Ranking mutations in a minibinder against nucleoside 2-deoxyribosyltransferase

How does a small helical protein grip a surface that offers few charges to pair with? This site on nucleoside 2-deoxyribosyltransferase from Streptomycetaceae is largely nonpolar, with glycines and alanines set among methionines, leucines and aromatic rings. A binder has to cover this uneven ground while keeping its own fold.

The target sequence is: MSMEPIVMTELSDAELAADARRTMRVFLAAPSLRLTGPADGVFSLALRGRISALREALLDAGVSVFSTHHDDVWTTRGVGVGLRVPSAFRAMQSADLAIAYVGSPLSAGVGMELGWATALRKPVVLLVDKAVAHSPMISTLEEVSPVLPLEFDTSWTDSQLRHTIITALDWADTSVTYPEAS

The starting minibinder, 73 residues long, is: KPSTPRGRRREAQKQAELREVMRDVAEAVRERAGRAVREGEPVVEAIGDPEWLTPLVGRANEQIAAINERFAQ

Backbone model:
Amino acid sequence: MSMEPIVMTELSDAELAADARRTMRVFLAAPSLRLTGPADGVFSLALRGRISALREALLDAGVSVFSTHHDDVWTTRGVGVGLRVPSAFRAMQSADLAIAYVGSPLSAGVGMELGWATALRKPVVLLVDKAVAHSPMISTLEEVSPVLPLEFDTSWTDSQLRHTIITALDWADTSVTYPEAS
Amino acid sequence: KPSTPRGRRREAQKQAELREVMRDVAEAVRERAGRAVREGEPVVEAIGDPEWLTPLVGRANEQIAAINERFAQ
Repeated sequence: MSMEPIVMTELSDAELAADARRTMRVFLAAPSLRLTGPADGVFSLALRGRISALREALLDAGVSVFSTHHDDVWTTRGVGVGLRVPSAFRAMQSADLAIAYVGSPLSAGVGMELGWATALRKPVVLLVDKAVAHSPMISTLEEVSPVLPLEFDTSWTDSQLRHTIITALDWADTSVTYPEAS
Repeated sequence: KPSTPRGRRREAQKQAELREVMRDVAEAVRERAGRAVREGEPVVEAIGDPEWLTPLVGRANEQIAAINERFAQ
């Protein structure tokens, strides 16, 4: 018994060769946390920590993660080589799931990324900050793409965060046909 | 002050207005995709075009800045 040689394959080829164990690709849409000093600065620091923990929880769950905030590569824990993409848009094209933070601070980039995800019919998980969730804006997104809103709280423990991630990934498994782009 | 009931309501209103800007950007991207389909243009080239995206994002960032300034103390 021999494995087919895959040393010459790019990420997409390598993923296809391991179809039974294909790793889900998650685009994490979150603000890059620009260096703002206003009242949001303290909240932004806590948010940065929770978004970083969110990314780590995703990696620990065995998915590939792209975040414009961390580099221009798909990263998978335990796989030594990140796969570069030429732009965030190309990362979105290859994503199986988009997870988007909807809260403060907000950037137009997250809106653009949500527009991409829904236009490409990617499943979307919206992390709605519990502190400001009074009127969620999900109805128009749901018309064109599967959308799951989940509560998010910057005060959550790592365990609560992992639980939220498991919920999101379980939902995505029922919404995604491997290797389906929609 | 966000620790008071009035401050919490004001923060919630600010966040609602910011989310509306984000929704409008997402909707504009979807509308561009719809136009591309109707005109036989490749959708991924239309919605991935930096020349189209840059002014869209720029206008949205101006709206965000104006909202943040209005709600600043």

The structures here are computed, and so is every change in binding: none comes from a measurement. Each design is made from the best so far, called the incumbent, and compared with it. Mutations are always in the binder, and target residues are identified as such.

1. G48->L is predicted to bind much more weakly. G48, in helix 2, only grazes target F89, and with leucine there the binder has no reliable placement. The position may lack room for a side chain or need the backbone freedom of glycine. The starting design remains the incumbent.

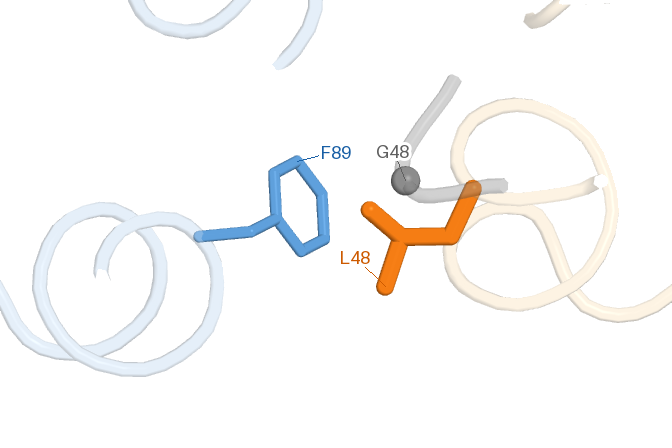
G48->L beside target F89, with the old residue in gray, the new one in orange and the target in blue. Here and below, any dashes link polar atoms that lie close in one sampled model; a bond that most other predictions lack is treated as absent in the text.

2. R30->K brings a large predicted loss. From helix 1, R30 hydrogen-bonds to target T118 and lies against target T118, A119 and V144, whereas the lysine variant yields no dependable complex. Both residues are positive, so charge alone appears insufficient. The reach and flat guanidinium group of arginine probably matter, and R30 stays.

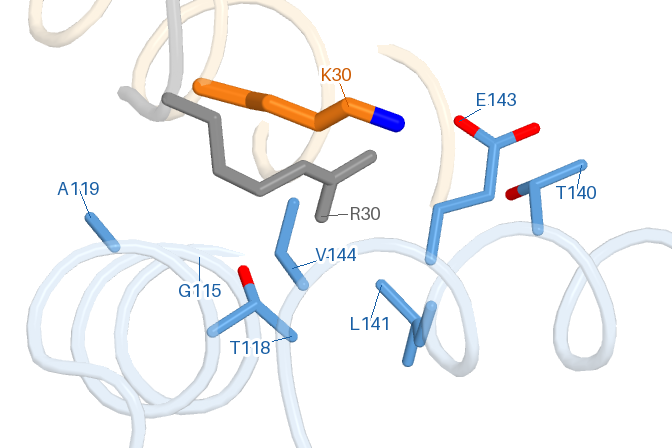
R30->K with nearby target residues, including T118, A119 and V144.

3. L53->M with A60->L is strongly disfavored by the calculation. In helix 3, L53 rests on target M112 and W116, while A60 just reaches target A108. The variant cannot be placed with confidence and is dropped. Flexible methionine may fit less well, or leucine may crowd position 60, but the two effects cannot be separated.

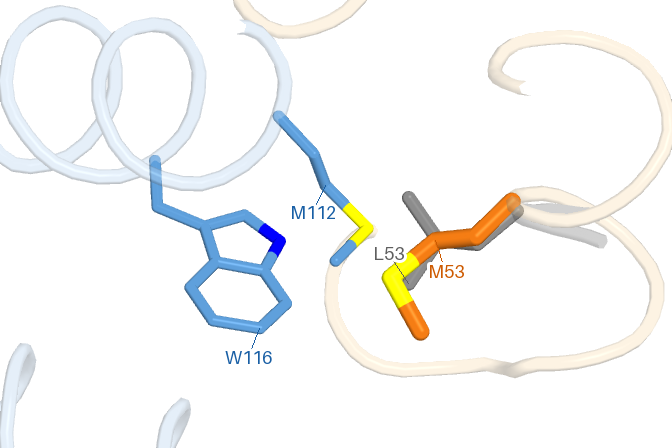
L53->M beside target M112 and W116.

4. R19->D with G48->S is expected to reduce affinity sharply. R19, in helix 1, skims target L106, V132, H134, S135 and M137, and G48 sits at the edge of target F89. No trustworthy arrangement emerges for the variant, so neither mutation is kept. A short, charged side chain may suit that largely nonpolar patch poorly, although replacing G48 could again be enough to explain the loss.

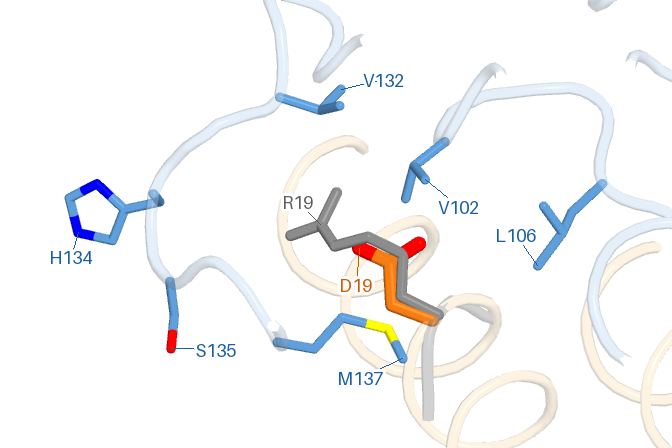
R19->D, with the variant laid onto the earlier design's pose, near target L106, V132, H134, S135 and M137.

5. V44->A is predicted to bind more tightly. Valine and alanine at this helix 2 position both lie against target F89, so the contacts do not explain the gain. One possibility is that the smaller residue lets the helix settle more comfortably by the ring, and alanine also favors helical structure more than valine does. This design becomes the incumbent.

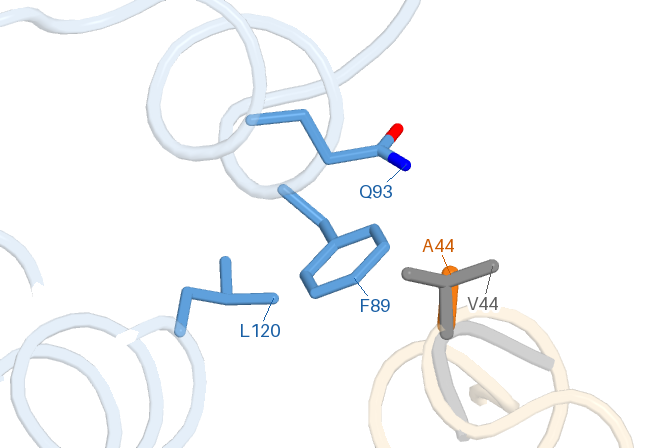
V44->A near target F89, Q93 and L120.

6. A44->F with I64->T is far inferior by the score. Before the change, A44 meets target F89 and I64, in helix 3, meets target A108. Afterward, the binder's position is uncertain. A preference for small residues at 44 would fit both this result and the previous one, but the polar threonine at 64 may also contribute. A44 and I64 are retained.

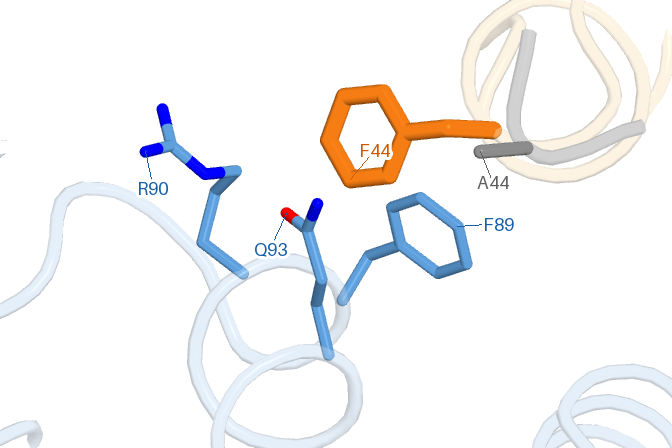
A44->F near target F89, R90 and Q93.

7. R23->P with V25->T gives a large predicted loss. In helix 1, R23 leans on target M137 and V25 covers target G111 and M112. The variant has no credible bound geometry and is set aside. Proline removes a backbone hydrogen bond within a helix, and threonine brings a hydroxyl to a nonpolar contact, so either could be responsible.

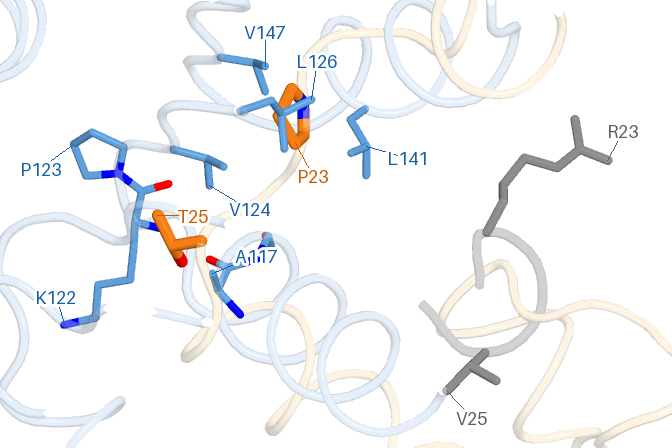
V25->T and R23->P, with the variant laid onto the earlier design's pose and target residues including A117, T118, V124 and L141.

8. Q15->F with V25->Y is expected to reduce affinity greatly. Q15, in helix 1, lightly brushes target S104, L106 and V132, while V25 sits over target G111 and M112. The new side chains cannot be located reliably, and the incumbent stands. A target glycine lets a helix approach closely, so tyrosine may be too large at 25, though the effect of F15 is unknown.

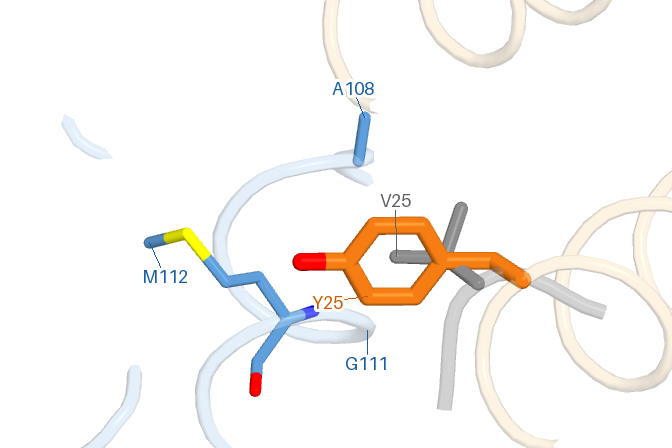
V25->Y, with the variant laid onto the earlier design's pose, near target A108, G111 and M112.

9. R19->L with V57->L is favored by the calculation. Position 19 keeps its contact with target L106 and trades target V132 for M137. In helix 3, position 57 keeps target M112 and now also reaches target A108. Both leucines plausibly improve the nonpolar fit, though neither can be credited alone. Both pass into the new incumbent, alongside A44.

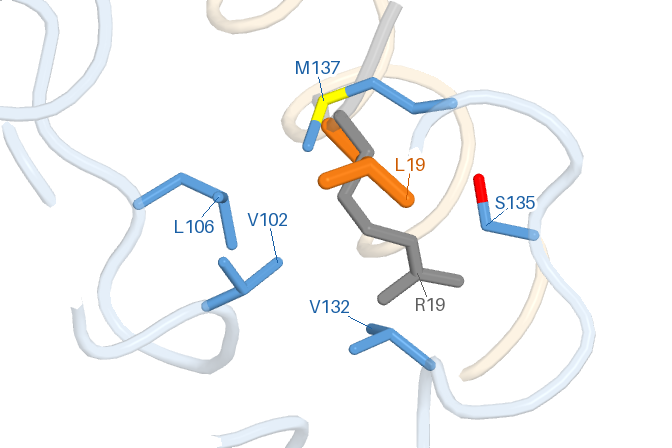
R19->L among target V102, L106, V132, S135 and M137.

10. I47->L with A65->M is predicted to bind far more weakly. I47, in helix 2, nestles against target F89, W116 and L120, and its backbone hydrogen-bonds to target W116. Leucine preserves all of this except the contact with target L120. In helix 3, A65 grazes target A39, while methionine finds no consistent partner. The altered branching at 47 is a plausible cause, but it is not isolated here. The pair is discarded.

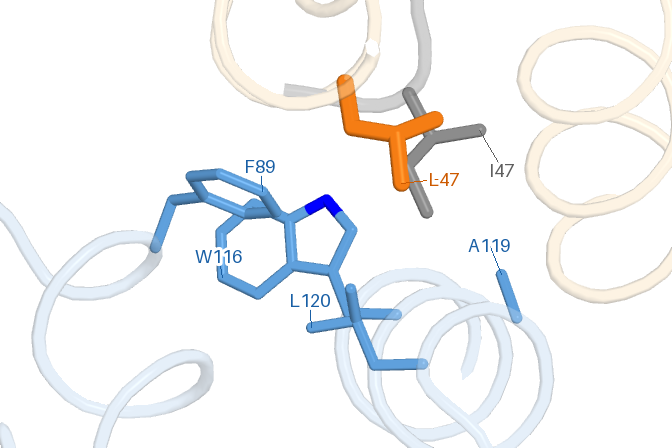
I47->L beside target F89, W116, A119 and L120.

11. I47->M alone produces a large predicted loss. Methionine still meets target F89 and W116, but gives up target L120 and the backbone hydrogen bond. The effects spread: binder M22 loses target V102 and binder L53 loses target W116. New contacts from binder V29 to target M112 and from binder R30 to target G115 apparently do not compensate. The stiffer, branched isoleucine seems to help seat the whole binder, and it stays.

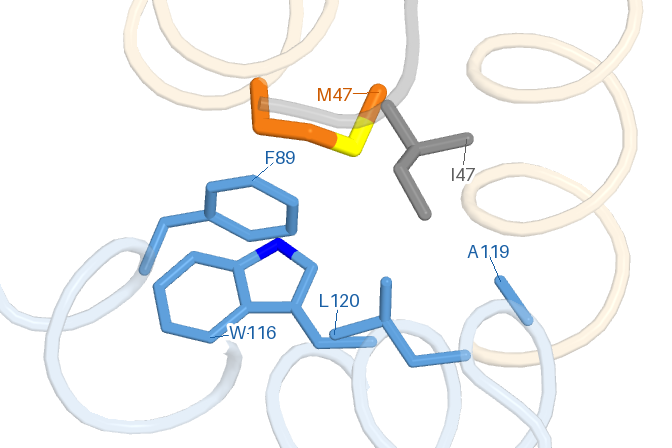
I47->M beside target F89, W116, A119 and L120.

12. E27->Q leaves predicted affinity essentially unchanged. E27, in helix 1, makes only glancing contact with target T140, and glutamine has no lasting contact with the target. The negative charge at this peripheral position seems to matter little, and the incumbent keeps E27.

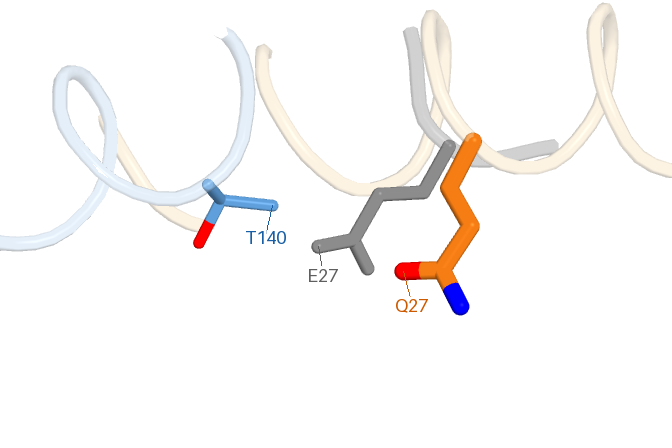
E27->Q near target T140.

13. M22->F with I47->V is heavily disfavored by the calculation. In helix 1, M22 touches target V102 and V110, and phenylalanine extends this to target G111, L114 and L141. Valine at 47 retains target F89, W116 and the backbone hydrogen bond but loses target L120, as leucine and methionine do. That shared loss points toward position 47, although the ring at 22 could also be too bulky. Broader contact at one position does not ensure a better design, and neither mutation is kept.

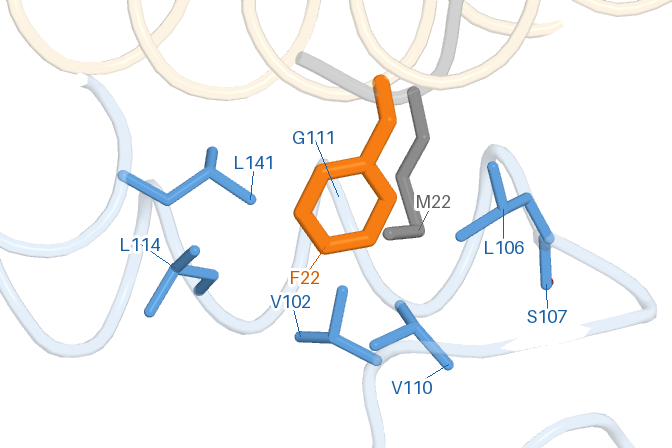
M22->F among target residues including V102, V110, G111, L114 and L141.

14. L19->I with R23->F is expected to enhance affinity. Where L19 meets target L106 and M137, isoleucine meets target V102, L106, V132 and S135. Where R23 reaches only target M137, phenylalanine also covers target I138 and L141. Binder M22 gains a contact with target S107 as well. The two mutations may be complementary, with isoleucine turning toward the target's loops and the ring covering a nonpolar helical patch. They enter the incumbent together.

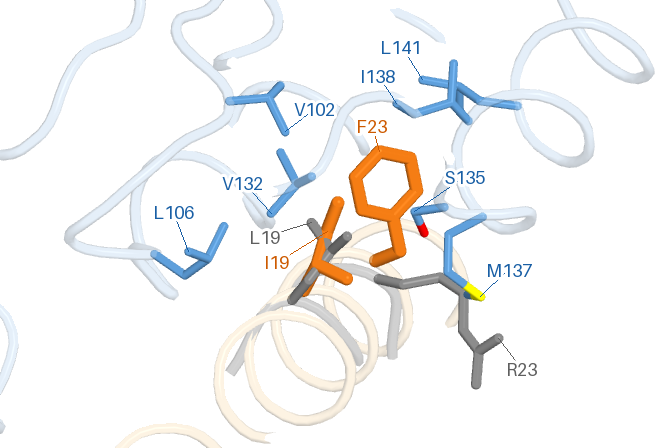
L19->I and R23->F with target V102, L106, V132, S135, M137, I138 and L141.

15. L57->I with N68->H is about level with the incumbent by the score. Isoleucine touches target A108 and M112 just as leucine does. Farther along helix 3, N68 lies against target A39 and D40, while histidine keeps only the latter. With no clear advantage, the pair is not carried forward.

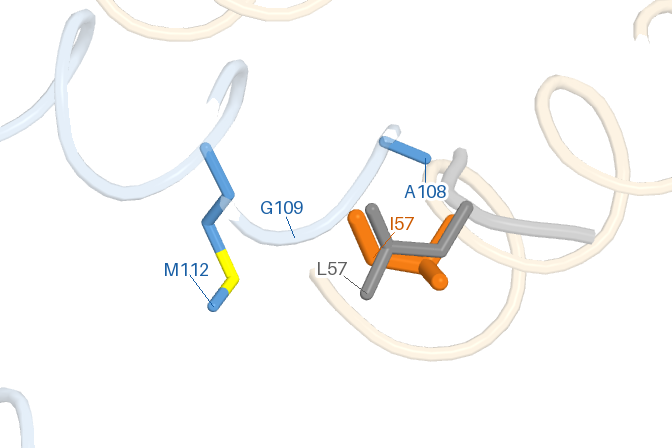
L57->I, from the paired design, near target A108, G109 and M112.

16. L57->I alone makes no appreciable difference to predicted binding. The contacts with target A108 and M112 again persist, so this position appears to accept either branching pattern. Taken with the previous design, this suggests that N68->H is also close to neutral. The incumbent retains L57.

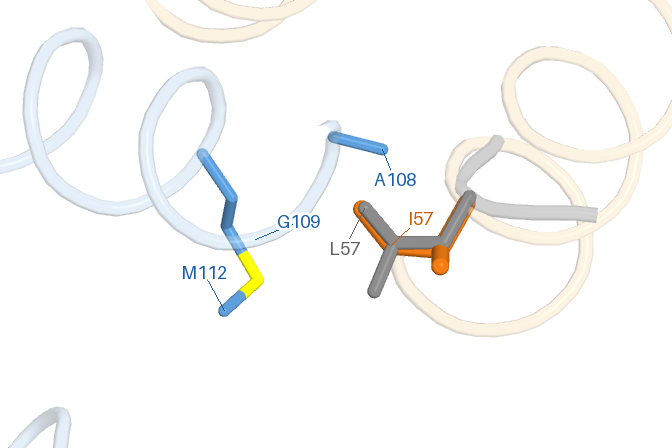
L57->I as a single mutation near target A108, G109 and M112.

17. R30->Y with G48->E is far inferior by the score. Tyrosine loses the hydrogen bond to target T118 and the packing around it, and merely brushes target M112. The binder shifts: position 48, formerly by target F89, now lies against target S107 and A108, hydrogen-bonding to target S107 and to the backbone of target A108 and G109. Meanwhile binder L18 loses target L106, and binder I19 loses target L106 and S135. The new hydrogen bonds apparently cannot repay the lost packing, and the incumbent holds.

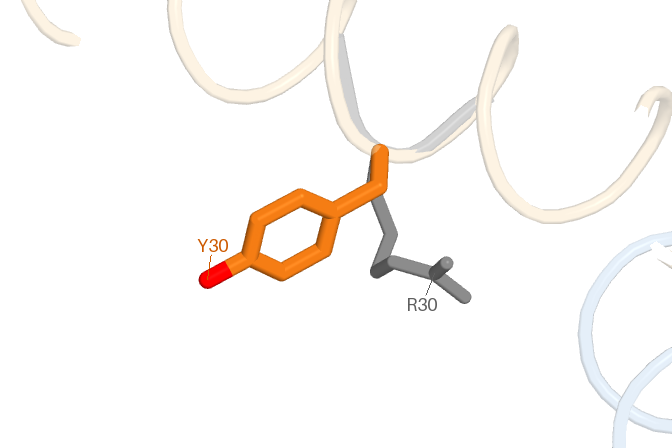
R30->Y, with the old binder laid onto the new pose and no target residue close enough to be drawn.

The best design overall is design 14, which differs from the start by R19->I, R23->F, V44->A and V57->L. It is predicted to bind far more tightly than the starting design, and its interface is modelled with confidence.

Its sequence is: KPSTPRGRRREAQKQAELIEVMFDVAEAVRERAGRAVREGEPVAEAIGDPEWLTPLLGRANEQIAAINERFAQ

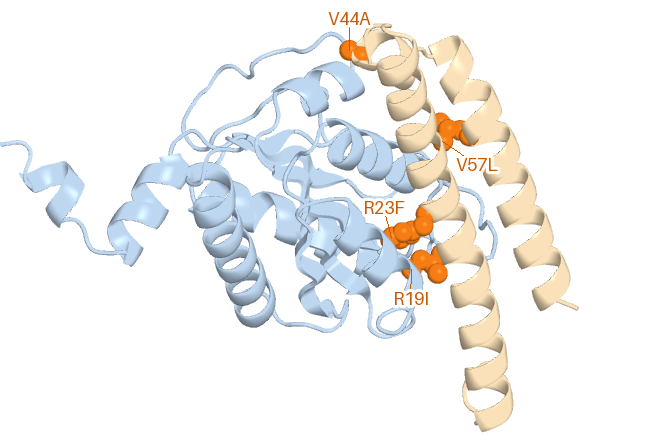
The whole final complex, with the target in pale blue, the binder in pale orange and the side chains that differ from the start as orange spheres.

Against this target, the predictions favor a closely fitted nonpolar face. On helix 1, binder L18, I19, M22 and F23 cover the region around target L106 and M137, with a branched aliphatic residue at 19 and an aromatic one at 23 favored as a pair. The compact binder residues V25, A26 and V29 lie along the target helix that carries G111 and G115. Polar contacts flank this face: binder K14 forms a salt bridge with target D40, and binder R30, for which lysine is no substitute, hydrogen-bonds to target T118.

On helix 2, the predictions favor a small alanine at 44, glycine at 48 and isoleucine at 47, the only residue tried there that reaches target L120. On helix 3, they favor keeping L53 against target M112 and W116, with either leucine or isoleucine at 57. Binder positions 27 and 68 appear tolerant of the mutations tried.

The clearest mutations to avoid, each a large predicted loss on its own, are R30->K, I47->M and G48->L. Aspartate at 19, proline at 23, a polar or bulky residue at 25 and a large ring at 44 also look risky in the binder, although that evidence comes only from paired mutations.